# Fitting a nanobody to a helical patch of ribosomal protein uL22

How does a protein take hold of a surface that is part oil and part charge? Our site on the bacterial large ribosomal subunit protein uL22 is mostly helical, with leucines and a phenylalanine lying near glutamate and lysine side chains. A binder has to cover the nonpolar groups without leaving charged ones stranded away from water.

Here is the target: MATVTAQLRNFRQSPRKVRLVADVVRGKRVEEALTSLLFIPKRAGAPIAKLIKSAVANAKTQNLDSKELLIKEIRVDGGDILYRNRPASRGRALPVRKRTSHVKLVLETKLPESEARNPKTEGDKVSKAKKLKAAL

And here is the starting nanobody: QVQLQESGGGLVQPGGSLRLSCAASGSTESIAVMGWYRQDPGKGRELVALINREEMTYYAGSVKGRFTISRDNAKNTVYLEMSSLKPEDTAVYYCNAQRLLRSGRVEQFWGQGTQVTVSS

Modelled complex:
């Protein structure tokens, strides 16, 4: 199994809100996930779609077959808390906390069966064992 | 009910370009997603491209980088700009609109289709 990762750090939405969107895509094939996100009118929809597309591009750079990519894991953690003030009565400022989120995405695919049975791959295992014996 | 009217198909040479249009009428306020599917004779419909109201897009791998989907929300119209056309792009192209029902199910609406032929 081959994996590809991507992450989004300090996205300006609370983890609870982001998790609602992440749950929609968890465990889905990439095509199904991206088309499902089109129906979600949530602020986190487009950033998560962009994150998935970024991971797919990374997979293509590594020569992995994008047709078989599956969302193995999407994890939403709390990010930095941003502290702000807003005006209040009598010229006072009230503290306001703005939560952020980290999103970590892991895509998974099978290596093509022809590549898994490549004689070069099998020969590498045999060559390694032979090399070890020769070194003794 | 939603009615879809396609236009813009035709015959072009390989490497050529076409622009498809699809205007939606009727109960269009609840349409979340619009786009295009295509169908070769004797095969099922293949997704080409989708776009939502926020202009998020999805493209099939076979057309990515060559086709561009856009929409005009004021006119309830979706466009498909096709460039670098290949003979394998020859198909009937169907406009598609999708409504998300309160049950969570998706209701789909289809146009009549427009023929695109790419040949020498």
């Amino acid at each position: 199994m081959a994996t590809v990762t991507a992450q989004l750090r300090n996205f300006r939405q609370s983890p609870r809100k982001v998790r609602l969107v992440a749950d929609v895509v968890r465990g889905k094939r990439v095509e199904e996930a991206l088309t499902s996100l089109l129906f979600i009118p949530k602020r986190a929809g487009a950033p998560i779609a962009k994150l998935i597309k970024s991971a797919v591009a990374n997979a293509k750079t590594q020569n992995l077959d994008s047709k078989e990519l599956l969302i193995k894991e999407i994890r939403v953690d709390g990010g930095d808390i941003l502290y702000r003030n807003r005006p209040a009565s009598r010229g006072r400022a009230l503290p306001v906390r703005k939560r952020t989120s980290h999103v970590k995405l892991v895509l998974e695919t099978k290596l093509p069966e022809s590549e898994a049975r490549n004689p070069k791959t099998e020969g590498d295992k045999v060559s390694k064992a032979k090399k070890l014996k020769a070194a003794l | 009910q939603v009615q879809l009217q396609e236009s813009g198909g035709g015959l072009v040479q390989p490497g050529g370009s076409l622009r498809l249009s699809c205007a939606a009428s009727g109960s269009t306020e609840s349409i979340a997603v619009m786009g295009w599917y295509r169908q070769d004779p004797g095969k099922g419909r293949e997704l080409v491209a989708l776009i939502n109201r926020e202009e998020m897009t999805y493209y099939a791998g076979s057309v990515k980088g060559r086709f561009t989907i856009s929409r005009d929300n004021a006119k309830n119209t979706v466009y498909l700009e096709m460039s670098s056309l290949k003979p394998e792009d020859t198909a009937v192209y169907y406009c598609n609109a999708q409504r998300l029902l309160r049950s969570g199910r998706v209701e789909q609406f289809w146009g009549q289709g427009t023929q695109v032929t790419v040949s020498s």

Every structure here is a prediction, and every binding outcome is computed from those structures rather than measured. Residues are numbered sequentially along each chain, without an antibody numbering scheme.

At the start, the nanobody's A32, V33, Q98, L100 and V106 gather around target F39, while its V33, L50, N52 and M56 lie against target L38. Nanobody Y58 reaches target E31, L34 and T35. A script chooses the replacements, all in the nanobody, and we compare each mutant with the reference, meaning the best design so far.

## CDR2 and the surface around target L38

We begin with N52->R/L100->N/V106->I, and computed binding goes down sharply. In the reference, N52 rests on target L38 and hydrogen bonds to its backbone, while L100 and V106 touch target F39. The mutant has no reliable pose. A long cation beside one nonpolar residue and an amide beside the other could both be costly, but we cannot separate the replacements.

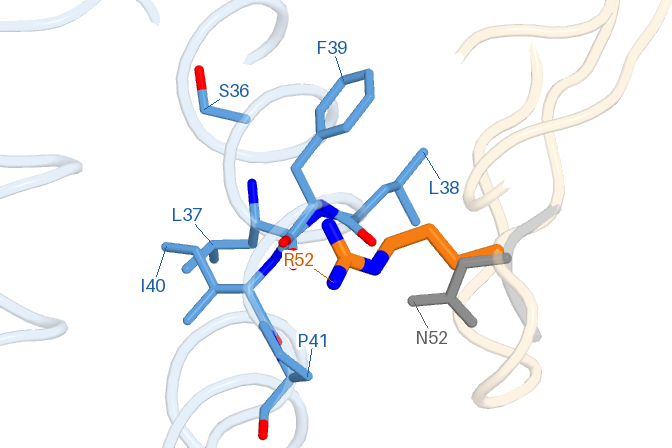
N52->R on the reference pose near target L37, L38 and F39, with the old side chain gray, the new one orange and target residues blue. Each close-up shows one of several predicted models, with close polar atoms joined by dashes; the text goes by what most predictions agree on, which may be fewer bonds.

With R53->K, predicted affinity is essentially unchanged. The pose shifts, but neither arginine nor lysine at this CDR2 position keeps a steady contact with the target, and the positive charge is preserved. We keep the starting design.

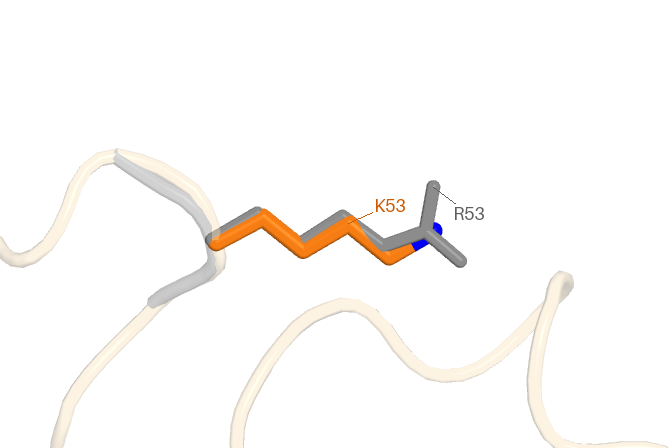
R53->K in the new pose, with no target residue close enough to draw.

Next is T57->K, which leaves computed binding about where it was. T57 makes a backbone hydrogen bond to target K53, whereas the lysine only grazes target L38 and K53. That bond appears dispensable, or its loss is offset elsewhere. The replacement is not kept.

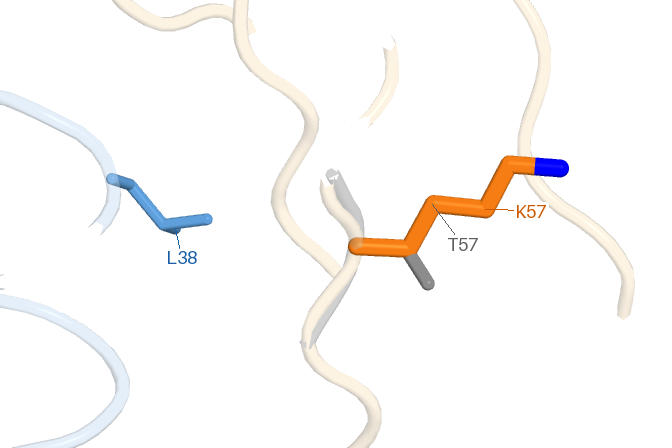
T57->K in the new pose, beside target L38.

For L50->H/Y58->F/L100->F, predicted affinity decreases greatly. Histidine puts a polar ring where L50 meets target L38. Phenylalanine at 58 lacks the hydroxyl that can hydrogen bond to target E31, and at 100 it brings a rigid ring up to target F39. No dependable pose emerges, and any of these could be responsible.

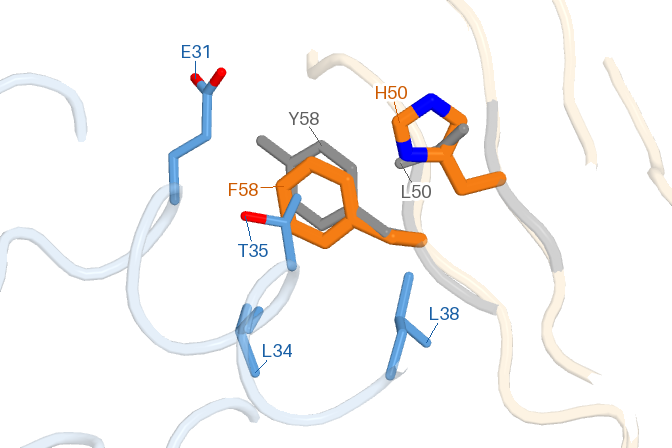
Y58->F and L50->H on the reference pose, with target E31, L34, T35 and L38.

Now take N52->I/M56->I/V106->I. Computed binding goes down, and the nanobody docks differently. Position 52 leaves target L38 for S36, and position 56 trades target L37, L38 and A46 for K28 and S36, while I106 still meets target F39. Isoleucine branches close to the backbone, so perhaps it fits CDR2 poorly, though no replacement is tested alone here.

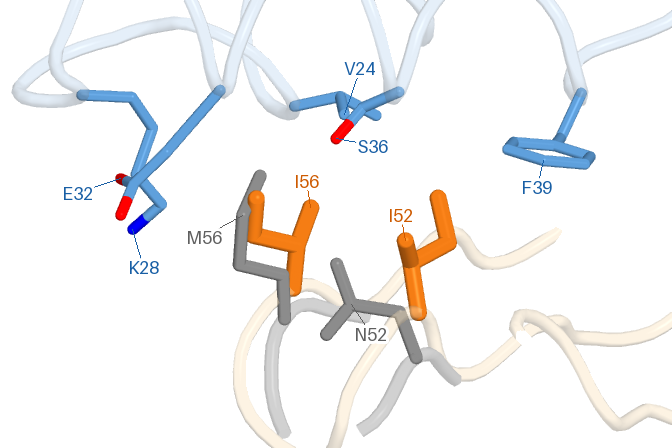
M56->I and N52->I in the new pose, with target K28, S36 and F39 among the residues drawn.

The mutant L50->M/N52->L/L100->I brings a large decrease in predicted affinity. All the new side chains are hydrophobic, replacing residues that cover target L38 and F39, yet the model finds no convincing pose. Leucine also cannot form the side-chain hydrogen bond of N52. Nonpolar character alone seems insufficient, and shape may matter as well.

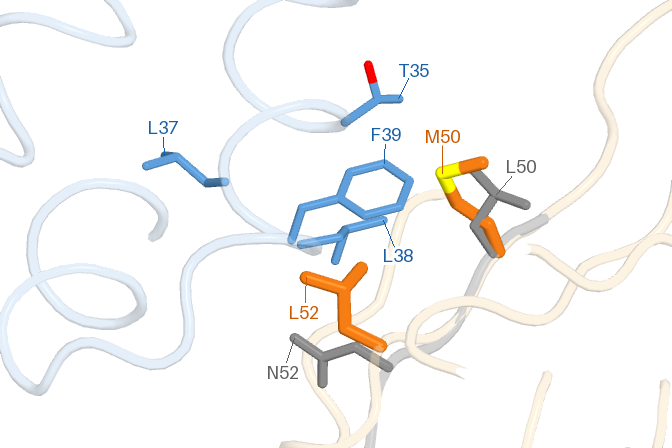
N52->L and L50->M on the reference pose, near target T35, L37, L38 and F39.

## The reach toward target E31

With V33->S/N52->I/Y58->H, computed binding goes down. V33 bridges target L38 and F39, and serine offers them less nonpolar surface. Isoleucine removes the amide at 52, and histidine shortens the ring that reaches target E31. The pose is too uncertain to tell us which change matters.

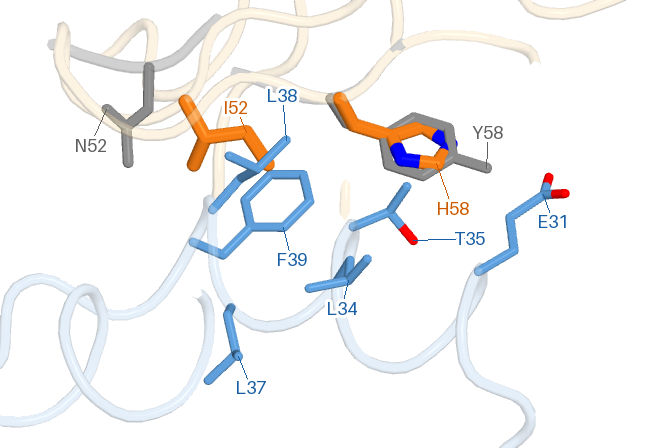
Y58->H and N52->I on the reference pose, along the target stretch from E31 to F39.

What about Y58->R alone? Predicted affinity decreases, and the pose cannot be trusted. Arginine could in principle pair with target E31, but the tyrosine both hydrogen bonds to that glutamate and lies against target L34 and T35. A flexible, charged chain probably makes a poor substitute for that flat ring.

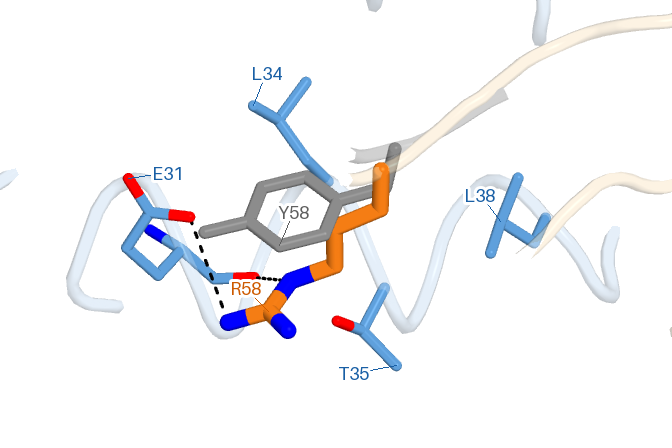
Y58->R beside target E31, L34, T35 and L38.

## The loops around target F39

When we make A32->K/L50->I/L100->N, computed binding goes down steeply. A32 and L100 both touch target F39, so this brings a charge and an amide toward an aromatic ring, while reshaping the contact of position 50 with target L38. A polar mismatch is plausible, but there is no reliable pose to check it against. The starting design is still the reference.

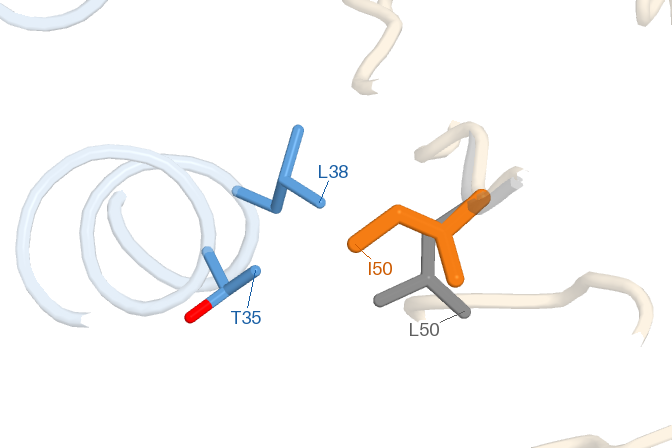
L50->I on the reference pose, next to target T35 and L38.

With R53->K/R105->K/V106->I, predicted affinity increases. Positions 53 and 105 have no steady target contact before or after. I106, one carbon larger than valine, stays against target F39, while the pose shifts and L100 loses its contact with that ring. The isoleucine may cover the ring better, but the contacts do not settle this, and the gain belongs to the whole set. This mutant becomes the reference.

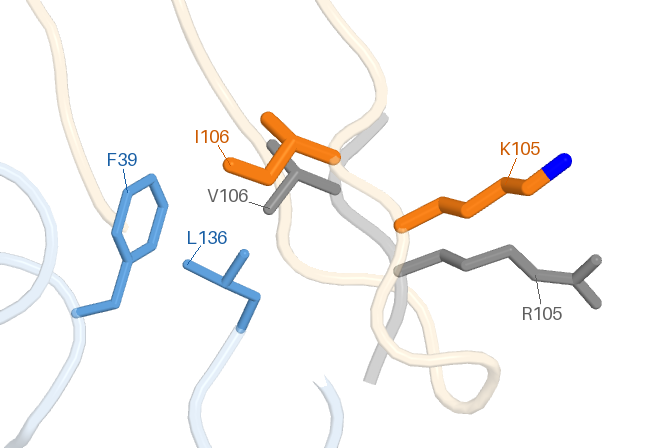
V106->I and R105->K, with target F39 and L136.

On that background, L101->M makes no real difference to computed binding. Although it follows L100 in CDR3, position 101 has no lasting contact with the target as either leucine or methionine, so the exchange has little to act on. We keep the leucine.

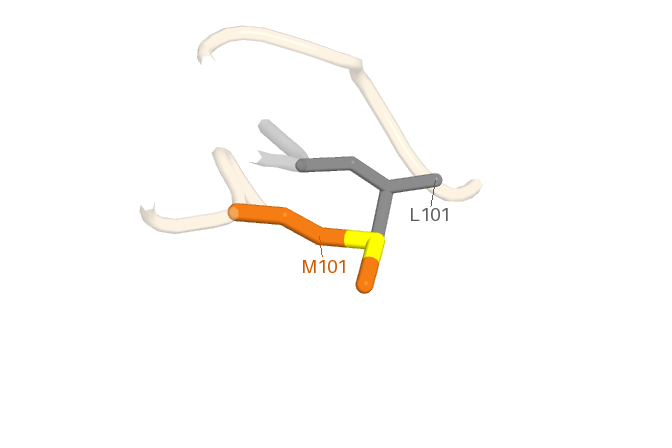
L101->M, with no target residue near enough to show.

## CDR2 along the target helices

Now N52->S, on its own: computed binding goes up. Serine still touches target L38 but gives up the hydrogen bond to its backbone. Elsewhere, nanobody E54 now lies against target K42 and hydrogen bonds to its backbone, and L100 regains target F39. A smaller side chain may let the loop settle closer, which would fit the poorer showing of the mutants carrying arginine, isoleucine or leucine here, although those had other replacements too. S52 joins the reference.

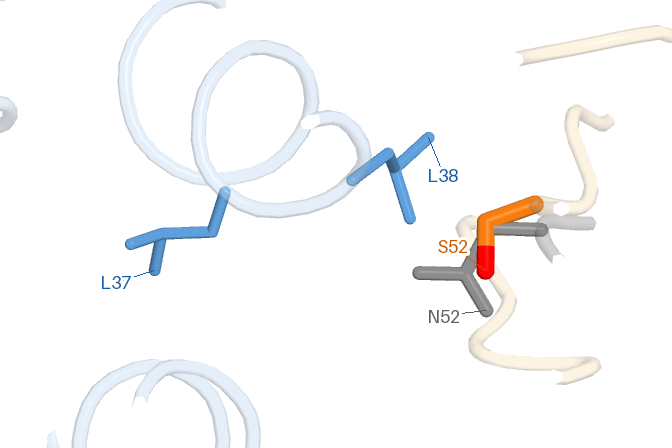
N52->S beside target L37 and L38.

We try Y58->R in this new setting, and predicted affinity decreases sharply, with no credible pose. In the present reference, the tyrosine lies against target E31, L34 and T35 without the earlier hydrogen bond. That suggests the packing of its ring is what arginine fails to replace.

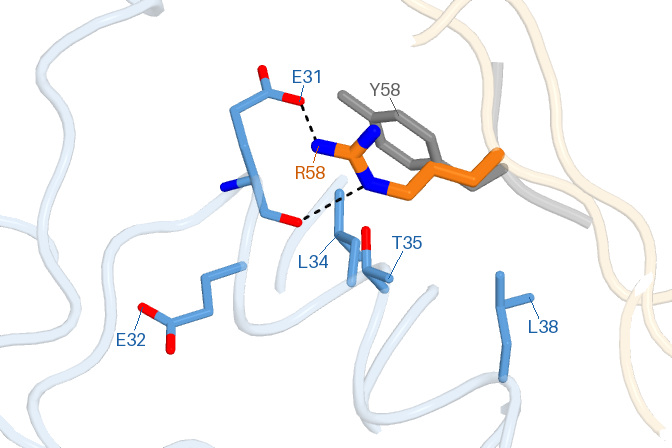
Y58->R with target E31, E32, L34, T35 and L38.

For L50->N/E55->W/L100->Y, computed binding goes down a long way. L50 now covers target T35 as well as L38, and asparagine makes that spot polar. E55, which only brushes target K42, becomes a bulky indole, and a phenol replaces the leucine at target F39. Without a trustworthy pose, we cannot apportion the loss.

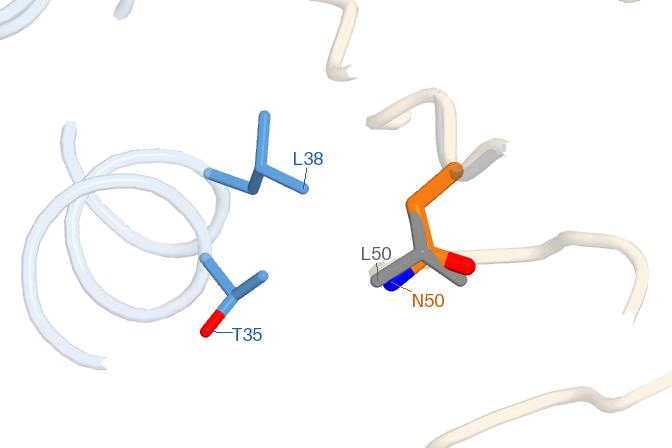
L50->N on the reference pose, beside target T35 and L38.

Predicted affinity decreases with M56->Y. Methionine lies across target L37, L38, G45 and A46. Tyrosine keeps L38 and A46, but exchanges L37 and G45 for K42 and A49. The flexible methionine presumably follows this surface better than a rigid ring does, so it stays.

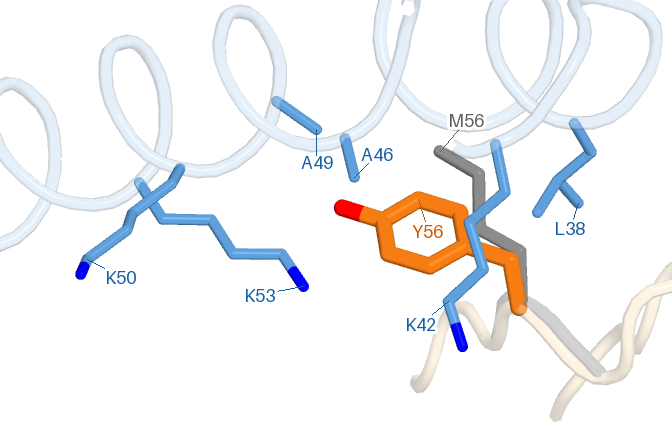
M56->Y in the new pose, with target L38, K42, A46 and A49 among the residues drawn.

## CDR3 against target F39

The single replacement L100->H produces a large decrease in predicted affinity. Leucine rests against target F39, whereas with histidine the model cannot place the nanobody with confidence. Either the polarity or the flat shape of the imidazole could be at fault.

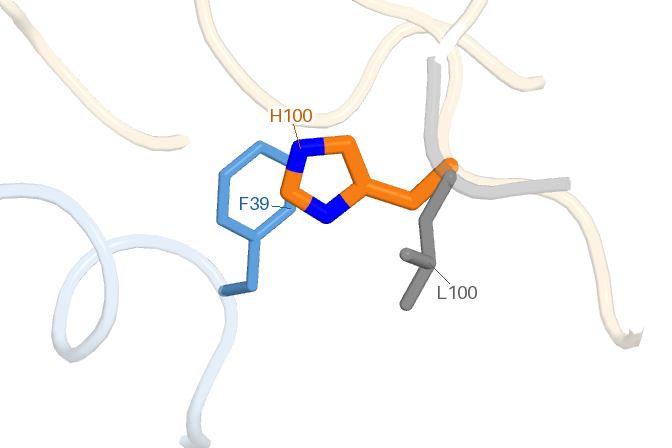
L100->H on the reference pose, facing target F39.

And L100->F? Computed binding goes down heavily, again without a dependable pose. Phenylalanine is nonpolar and might have stacked on target F39, so polarity cannot be the whole story at this position. More likely the space suits the size and shape of leucine, which fits the losses in every mutant that replaces it.

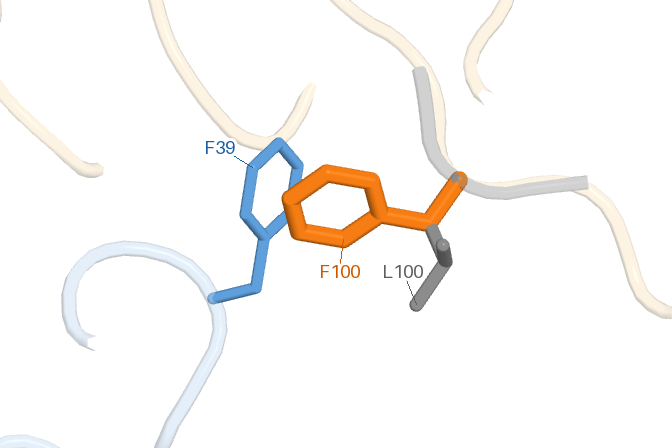
L100->F on the reference pose, facing target F39.

## What this surface asks of a binder

The best design overall carries N52->S/R53->K/R105->K/V106->I. Its predicted affinity is far higher than that of the start, though the modelled interface is only moderately confident.

Its sequence is: QVQLQESGGGLVQPGGSLRLSCAASGSTESIAVMGWYRQDPGKGRELVALISKEEMTYYAGSVKGRFTISRDNAKNTVYLEMSSLKPEDTAVYYCNAQRLLRSGKIEQFWGQGTQVTVSS

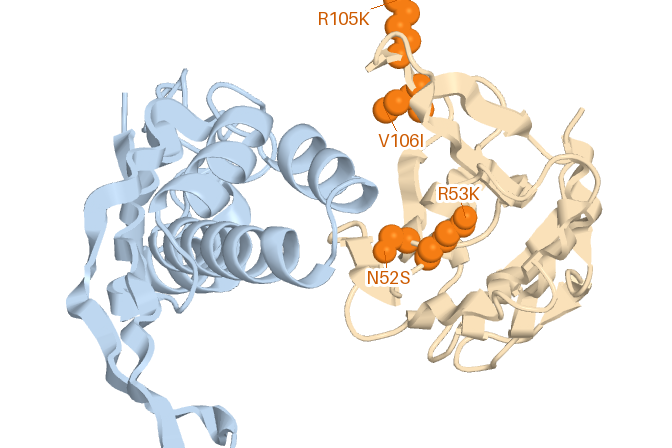
The whole final complex, target pale blue and nanobody pale orange, with side chains that differ from the start as orange spheres.

The predictions favor a closely fitted, largely nonpolar cover for target L38 and F39. Nanobody A32, V33, Q98, L100 and I106 surround F39, with the clearest evidence for leucine at 100. Isoleucine at 106 is supported only as part of a set. Target L38 is covered by V33, L50, S52 and M56, and here the models prefer a small serine at 52 and a flexible methionine at 56. Leucine at 50 looks worth keeping, though it is never replaced alone.

At the edges, the predictions favor tyrosine at nanobody position 58, against target E31, L34 and T35, with framework L47 also touching E31. On the other side, nanobody E54 makes hydrogen bonds involving the backbone at target K42. The replacements tried singly at nanobody positions 53, 57 and 101 matter little.

What the predictions discourage is a ring at 100, tyrosine at 56, arginine at 58 and, less certainly, bulk at 52 or new polar groups against the target's nonpolar patch. In these models, fit appears to count for more than any one hydrogen bond or hoped-for charge pair.